# Fitting an antibody to L-rhamnose mutarotase

How can a binder cover a greasy patch without stranding the charges around it? On L-rhamnose mutarotase from Burkholderia orbicola, the site mixes hydrophobic side chains with histidines, acids, bases and a loop rich in small residues. Burying the hydrophobic groups can pay, but polar groups that lose water need new partners.

Target sequence: METIAFRMHLHPGKRDEYRRRHDAIWPELADALRAAGISDYWIFLDDDTHHLFAVLKRPADHRIAQLAETDVMRRWWAYMADLMATGPDGRPVEKALEPMFHLE

Starting antibody Fv: VH: QVQLVQSGGEVKKPGASVKVSCKASGYNLGDLEASWVRQAPGQGLEWMGWIYNFWGAAKYAQKVQGRVSMTIDTHTSTANMELRSLRSDDTAVYYCAKDADDDDSVYFYDPLGVWGQGTTVTVSS VL: DVVMTQSPLSLPVTLGQPASISCRSSQSLLYSDGGTALSWFQQRPGQSPRRLIYKVSDRDSGVPDRFSGSGSGTDFTLKISRVEAEDVGVYYCMQAVQYPLTFGGGTKVEIK

The predicted pose of the binder on its target:
């Protein structure tokens, strides 16, 4: 089981809508995330910079690559694309974060 | 600053395969995405594809679809591109590239900001 | 695929004079968020490409201010206000609005 983190970029003024859409997360998407092996998934906002910080856990045999090709994941990205920085296929722009410290 | 260092040049026969590696070094891990761009002798730049390791998504240019595989090894911060069933028109310099290294600013999608030195692949009979 | 058309293909210039390179796309390069996904690259002889400009007009770090980008929609321009000897090379525009990412055919800048 490994912990990974990355940041994304929320458009200014989109905080409340971003939260509202996640509060109403599609049950199909939540199930797909869990089925891919994702657990303990948190997204935090630094509203001063508009950075979103994601932290999640995944096992060595996770299926996140297969999740990315699912209809539900692509529909979610398309649904969220107006709120945040995205690439050509609607996927959020993501930058890896380096782990610096872990206390058990 | 992220730096991309590529494997050395190769000479191959038609029908063979080649694997070009691209190791990222520096403070940014560089393990989430990589693009590959090639340039035939005297020609322009041709985007071959990219891979985003976290989601495992890859997109390949139509011209190489079915013959190319792109991977990222996060433990070694290395991107690999394998091109199979080589033809003489695959002779080119192959570059890896990444999104620009950025420190604390909010930014939009900005691909191909950092480039490797290039790897020459020559396919000849 | 989005087709990127550059002109001229060859641009001989006199040192200290301006140079202008045109790039036209076959469709709008506007993203859904209002940004425009157009970049310019420089490739000096024997070197890897280097990005100069992204988002039409934003210069990368370390790029001299004699380089400027402009344009909108489908028509874009890279200008060099005063060409220096080190500016010799091939310049490419590129779109990132959709996959595959595509480049213009290149403009070779040389000193006459």
């Amino acid at each position: 089981m490994e912990t990974i983190a990355f940041r994304m970029h929320l458009h200014p003024g989109k905080r409340d809508e971003y939260r509202r859409r996640h509060d109403a997360i599609w049950p199909e998407l939540a199930d797909a995330l869990r089925a891919a092996g994702i657990s303990d998934y948190w997204i935090f906002l630094d509203d001063d910079t508009h950075h979103l910080f994601a932290v999640l856990k995944r096992p060595a045999d996770h299926r996140i690559a297969q999740l990315a090709e699912t209809d539900v994941m692509r529909r979610w990205w398309a649904y969220m694309a107006d709120l945040m920085a995205t690439g050509p296929d609607g996927r959020p722009v993501e930058k890896a974060l380096e782990p610096m410290f872990h206390l058990e | 600053q992220v730096q991309l260092v590529q494997s050395g040049g190769e000479v191959k026969k038609p029908g063979a395969s080649v694997k070009v590696s691209c190791k990222a070094s520096g403070y940014n891990l560089g393990d989430l995405e990589a693009s590959w761009v090639r340039q035939a002798p005297g020609q322009g730049l041709e985007w071959m594809g990219w891979i985003y390791n976290f989601w495992g998504a890859a997109k390949y240019a139509q011209k190489v679809q079915g013959r190319v595989s792109m991977t990222i090894d996060t433990h070694t911060s290395t991107a690999n591109m394998e091109l199979r069933s080589l033809r003489s028109d695959d002779t080119a310099v192959y570059y890896c590239a990444k999104d620009a290294d950025d420190d604390d600013s909010v930014y939009f999608y900005d691909p191909l900001g950092v480039w490797g030195q290039g790897t020459t692949v020559t396919v000849s009979s | 695929d989005v087709v990127m058309t550059q002109s001229p293909l060859s641009l001989p210039v006199t040192l200290g004079q301006p140079a202008s390179i045109s790039c036209r796309s076959s469709q709008s390069l506007l993203y859904s968020d209002g940004g425009t996904a157009l970049s310019w690259f420089q490739q000096r002889p024997g070197q890897s490409p280097r990005r100069l400009i992204y988002k039409v007009s934003d210069r990368d770090s370390g790029v001299p201010d004699r380089f400027s980008g402009s344009g909108s929609g489908t028509d874009f321009t890279l200008k060099i206000s005063r060409v220096e000897a080190e500016d010799v090379g091939v310049y490419y525009c590129m779109q990132a609005v959709q996959y595959p990412l595509t480049f213009g055919g290149g403009t070779k800048v040389e000193i006459k």

All structures and binding changes here are computed, not measured. Numbering runs sequentially along each chain. Antibody residues carry VH or VL, and unprefixed residues belong to the target. Each step tests swaps on the reference, the best design so far, which is initially the starting antibody.

## VH D31L and VL Q98I

Relative to the reference, is this variant predicted to be a tighter or a looser binder? Looser, and both swaps are dropped.

VH D31 in CDR-H1 only grazes A96, as VL Q98 in CDR-L3 does P88. The variant has no reliable modelled placement. Hydrophobic groups may suit these fringe positions poorly, but such faint contacts do not explain the loss.

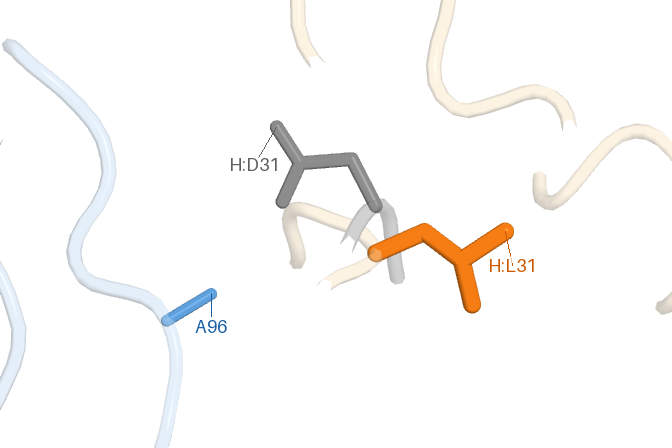
VH D31L is shown near A96, with the old side chain gray, the new one orange and target residues blue. Only one of the repeated predictions is pictured each time, with dashes for its possible hydrogen bonds; the text counts only contacts that most of the models share.

## VH Y107F and VH D110A

This variant and the reference are predicted to bind about equally: true or false? True, so the reference stays.

In CDR-H3, VH Y107 brushes H9 and A85, whereas phenylalanine, lacking the hydroxyl, rests against P12. VH 110 makes no lasting contact as aspartate or alanine. Making this pair less polar brings no evident benefit.

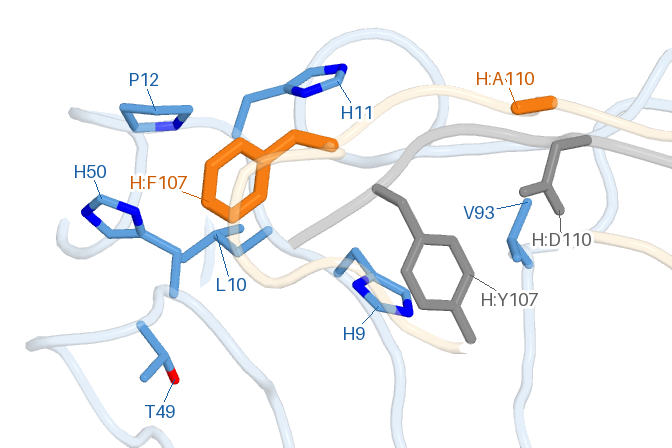
VH Y107F and VH D110A are shown with target residues including H9, P12 and V93.

## VL Y31V and VL D33L

Would the antibody be expected to bind better or worse after these swaps? Far worse, and neither is kept.

In CDR-L1, VL Y31 skims T86, G87 and P88, while VL D33 lies against H11. The variant cannot be placed with confidence. Leucine removes a possible polar partner for the histidine, and valine shortens the reach toward T86, so either could matter.

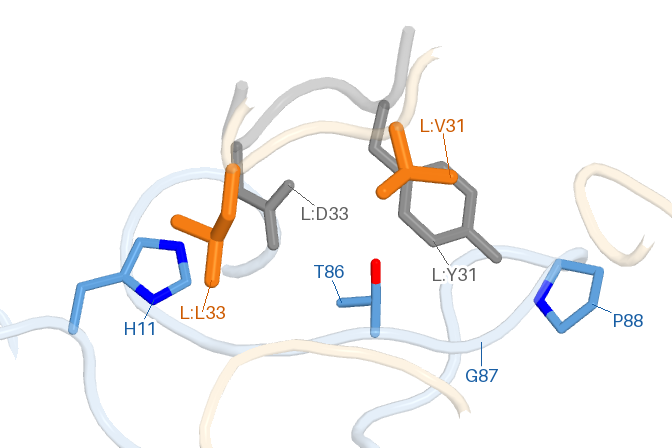
VL D33L and VL Y31V are shown with H11, T86, G87 and P88.

## VH A100S and VL S32D

Is the predicted binding tighter or looser with this pair? Much looser, leaving the reference unchanged.

VH A100 in CDR-H3 hydrogen-bonds to K95 through its backbone, and VL S32 in CDR-L1 lightly touches A81. No trustworthy complex emerges for the variant. Serine retains the backbone groups, whereas the new aspartate could be repelled by nearby D82, though that explanation is an inference.

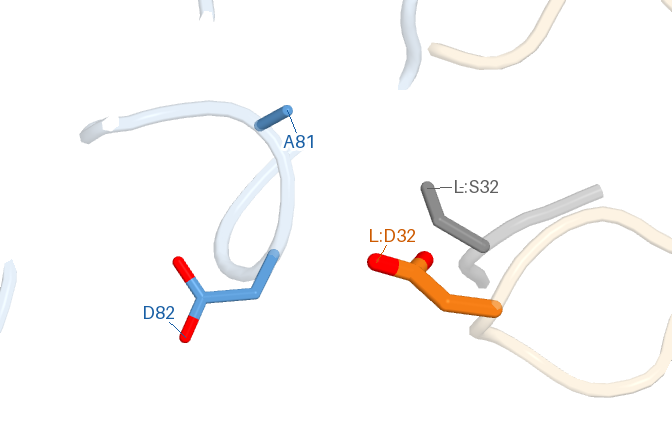
An overlay shows VL S32D beside A81 and D82.

## VH A100W and VL V97M

True or false: these swaps leave predicted affinity about the same? False; it improves, and the variant becomes the reference.

VH W100 loses the bond to K95 and finds no stable replacement. In CDR-L3, VL V97 only brushes P88, but methionine there forms a backbone-to-backbone hydrogen bond with D89. The backbone of VL Y99 also bonds to D89, that of VH F54 bonds to R58, and VH K59 forms a salt bridge with E69. VH W55 loses its packing against R91.

Such scattered changes suggest that the antibody settles differently, with neither swap separately creditable.

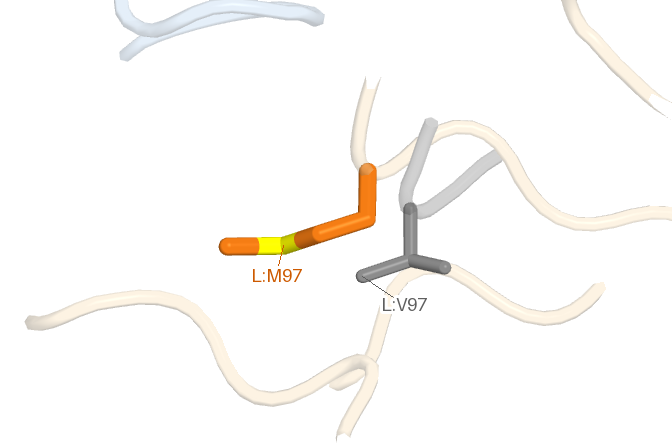
VL V97M is shown with no target residue close enough to draw.

## VH W55H and VH Y107D

Should modelled binding get better or worse with these swaps? Far better, and both are carried forward.

In CDR-H2, VH W55 lies against I64, L67 and E94, hydrogen-bonds to E94 and shares a backbone bond with A65. Histidine gives up L67 and A65, keeps I64 and the E94 bond, and adds a hydrogen bond to R58. Its small ring can both donate and accept, which plausibly suits a spot between an acid and a base.

VH Y107, bonded to the T49 backbone in the reference, becomes an aspartate that touches and hydrogen-bonds to H9. Elsewhere, VH F54 gains contact with A96 and VL Y31 eases off G87. Either swap, or both, may drive the gain.

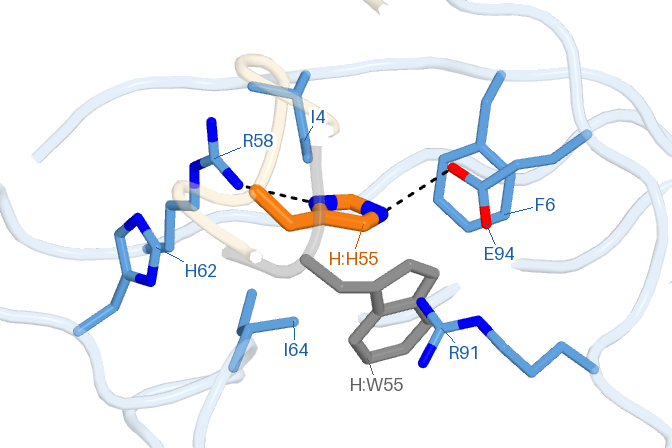
VH W55H is shown with target residues including R58, I64 and E94.

## VL Y31M and VL A96G

Is this variant predicted to hold the target more tightly or more loosely? Neither; it roughly matches the reference and is not adopted.

Methionine sits against G87, which tyrosine only skims. VL 96 in CDR-L3 grazes G87 and P88 with or without its methyl group. VL D33 trades its side-chain bond to H11 for a backbone one and adds bonds to T86, while VH W50 leaves R91. These gains and losses may cancel.

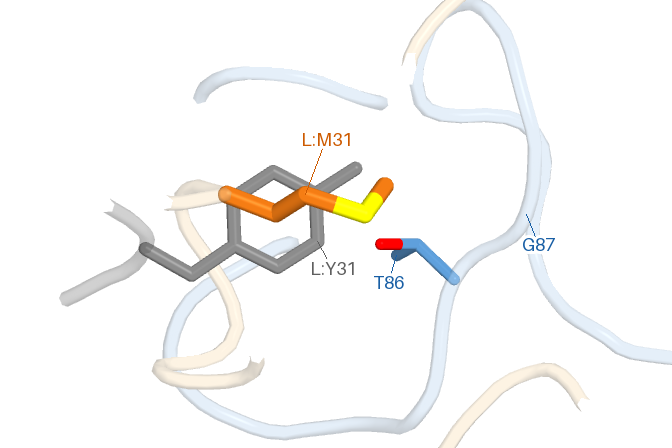
VL Y31M is shown beside T86 and G87.

## VH N28F and VH L29F

The computed binding is about equal with and without these swaps: true or false? False; the variant does better and becomes the reference.

Neither original CDR-H1 residue touches the target consistently. VH F28 still does not, but VH F29 reaches E98. The ring may cover the glutamate's nonpolar stem, or the pair may reshape the loop; the contacts offer only a thin explanation.

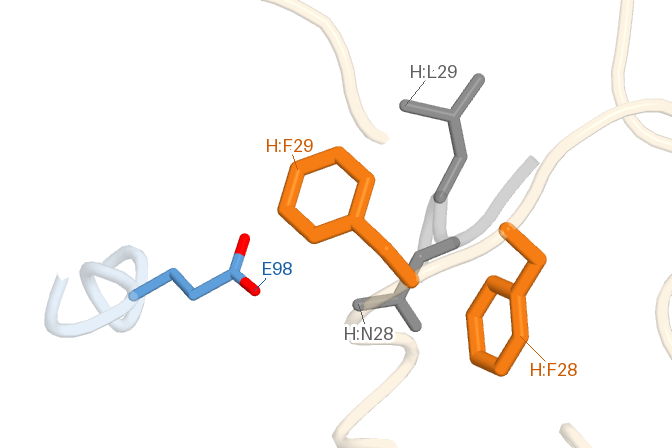
An overlay shows VH L29F and VH N28F with E98.

## VH F29K, VH Y109D and VL Y31K

With these three swaps in place, would the antibody be expected to bind better or worse? Better, and all three enter the reference.

VH K29 gives up E98, so that contact appears dispensable. In CDR-H3, VH Y109 lies across G87, P88 and V93, whereas aspartate forms a salt bridge with K95. Long, flexible VL K31 replaces tyrosine's glancing contacts with a hydrogen bond to the T86 backbone.

VH D107 also gains packing and a hydrogen bond with H51, and VH F108 takes over from VH V106 against H9. Better polar pairing is a plausible cause, but no swap is isolated.

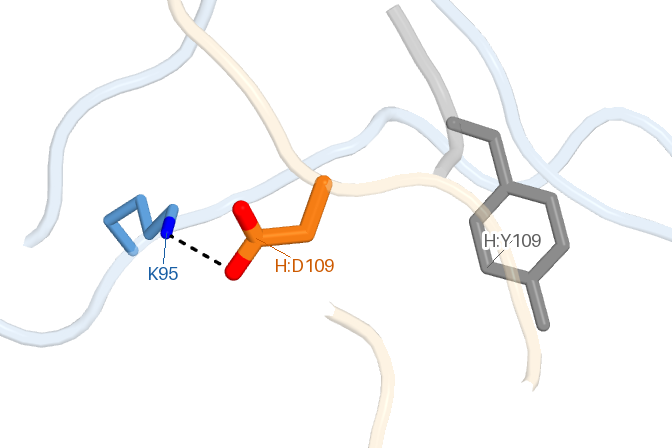
An overlay shows VH Y109D with K95.

## VH Y27F, VH D107N and VL S32K

Does the prediction call this variant tighter or looser? Neither; it is about level, and the reference stands.

VH 27 in CDR-H1 has no persistent contact with either ring. VH N107 exchanges the aspartate's H9 and H51 contacts for hydrogen bonds to the E94 backbone. VL K32 keeps serine's contact with D82, adds A81 and bonds to the A78 backbone. Meanwhile VH D109 loses its K95 salt bridge and settles against V93. The new contacts may simply offset the old.

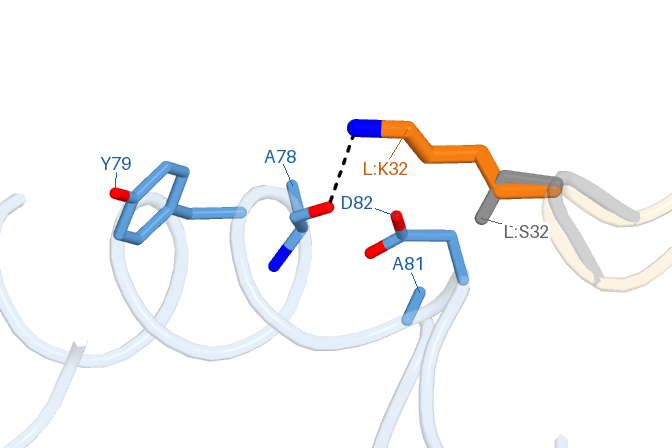
VL S32K is shown with A78, Y79, A81 and D82.

## VL D33L and VL L101F

True or false: this variant is predicted to bind about as well as the reference? False; it fares far worse and is discarded.

VL D33 hydrogen-bonds to H11 and lies against H11 and D82. VL L101 in CDR-L3 rests on P88. The variant yields no dependable binding geometry. Leucine cannot supply the histidine bond, and phenylalanine may crowd the proline. VL D33L has now accompanied two large predicted losses, which makes it suspect, though it is not tested alone.

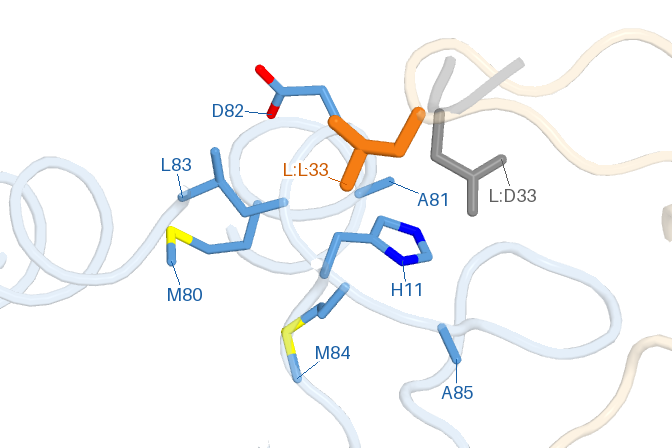
An overlay shows VL D33L with target residues including H11 and D82.

## VL T36N and VL A96G

Is binding expected to be better or worse after this pair? Neither; it should be similar, so the reference remains.

VL 36 in CDR-L1 makes no sustained contact as threonine or asparagine, and VL 96 again just brushes G87 and P88. These peripheral positions seem tolerant of small changes.

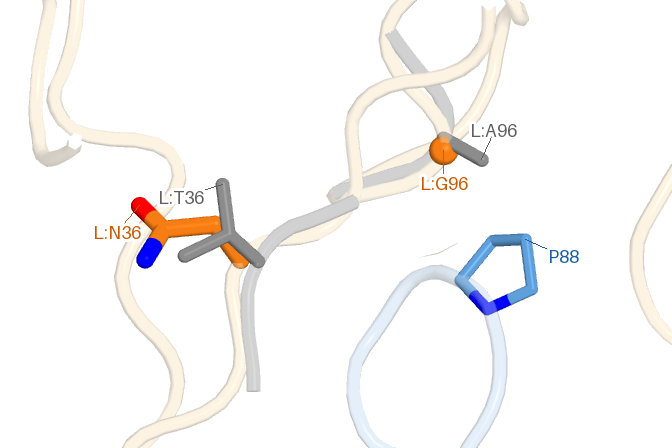
VL A96G and VL T36N are shown with P88.

## VH Y27H, VH D109E and VL M97Y

Is modelled binding tighter or looser here? Neither; it is about the same, and the swaps are set aside.

VH 27 still has no regular target partner. The longer VH E109 lies against V93 instead of bridging to K95, while VH D107 loses H51 and VH F108 loses H9. Why these losses cost so little is unclear. VL Y97 keeps methionine's backbone bond with D89, showing that this bond survives a different side chain.

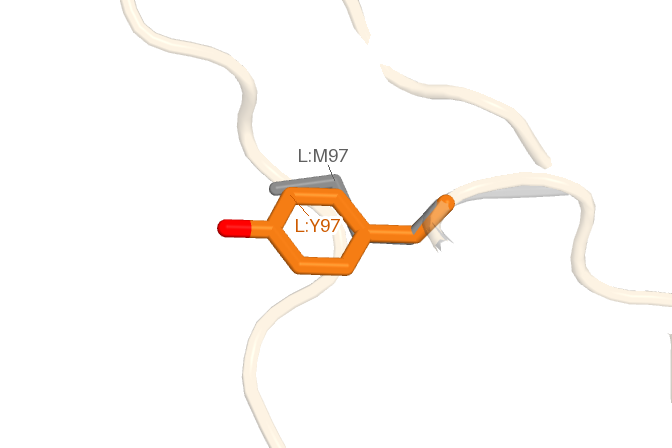
VL M97Y is shown without any target residue near enough to draw.

## VH F54V, VL K31Y and VL Y99P

This variant and the reference have about equal predicted affinity: true or false? False; the variant is far worse and is not retained.

VH F54 in CDR-H2 covers I4, F6 and A96 and bonds to R58 through its backbone. VL K31 bonds to the T86 backbone. VL Y99 lies against P88 and D89, with a backbone bond to D89.

The variant's position on the target is unresolved. Valine probably underfills the hydrophobic patch, while proline removes both an aromatic ring and a backbone NH. Tyrosine at VL 31 is a weaker suspect, since earlier references carry it.

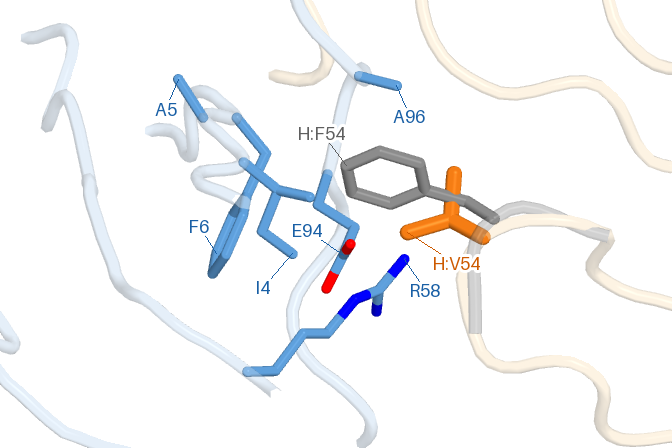
An overlay shows VH F54V with target residues including I4, F6, R58 and A96.

## What this target asks of a binder

The best design is the reference established by VH F29K, VH Y109D and VL Y31K. Relative to the start, it carries VH N28F, L29K, W55H, A100W, Y107D and Y109D, plus VL Y31K and V97M. It is predicted to bind far better, with a confidently modelled interface.

Its sequence: VH: QVQLVQSGGEVKKPGASVKVSCKASGYFKGDLEASWVRQAPGQGLEWMGWIYNFHGAAKYAQKVQGRVSMTIDTHTSTANMELRSLRSDDTAVYYCAKDWDDDDSVDFDDPLGVWGQGTTVTVSS VL: DVVMTQSPLSLPVTLGQPASISCRSSQSLLKSDGGTALSWFQQRPGQSPRRLIYKVSDRDSGVPDRFSGSGSGTDFTLKISRVEAEDVGVYYCMQAMQYPLTFGGGTKVEIK

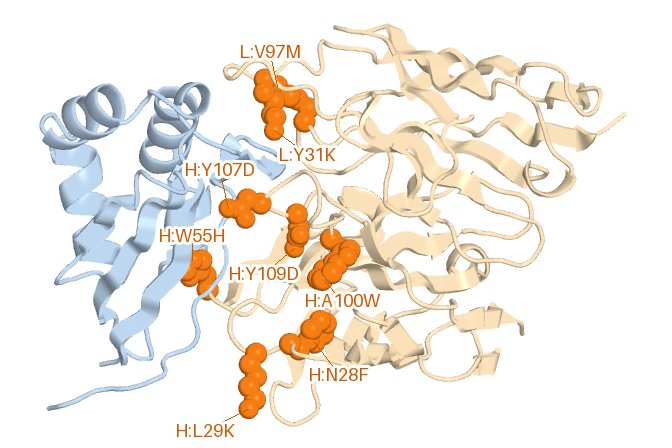
The whole complex shows the target in pale blue, the antibody in pale orange and side chains that differ from the start as orange spheres.

The predictions favor hydrophobic packing surrounded by well-matched polar groups. In CDR-H2, that means an aromatic at VH 54 over I4 and F6, and a compact hydrogen-bonding ring at VH 55 between R58 and E94. VH W50 covers R91, VH Y52 bonds to E94, and VH K59 pairs with E69 despite nearby R74.

In CDR-H3, they favor small polar residues at VH 107 and VH 109, facing H9, H51 and K95, with VH F108 against H9 and V93. Related side chains fare similarly at VH 107 and VH 109, so no exact pairing there looks essential.

The light chain's favored arrangement has a long donor at VL 31 for the T86 backbone and aspartate at VL 33 for H11. VL 97 and VL 99 offer backbone bonds to D89, while VL Y99 and VL L101 cover P88.

The predictions argue for caution over shrinking VH F54, proline at VL 99, leucine at VL 33, an acid at VL 32, extra bulk at VL 101, and hydrophobic swaps at VH 31 or VL 98. Each warning comes from combined swaps, so individual blame remains uncertain.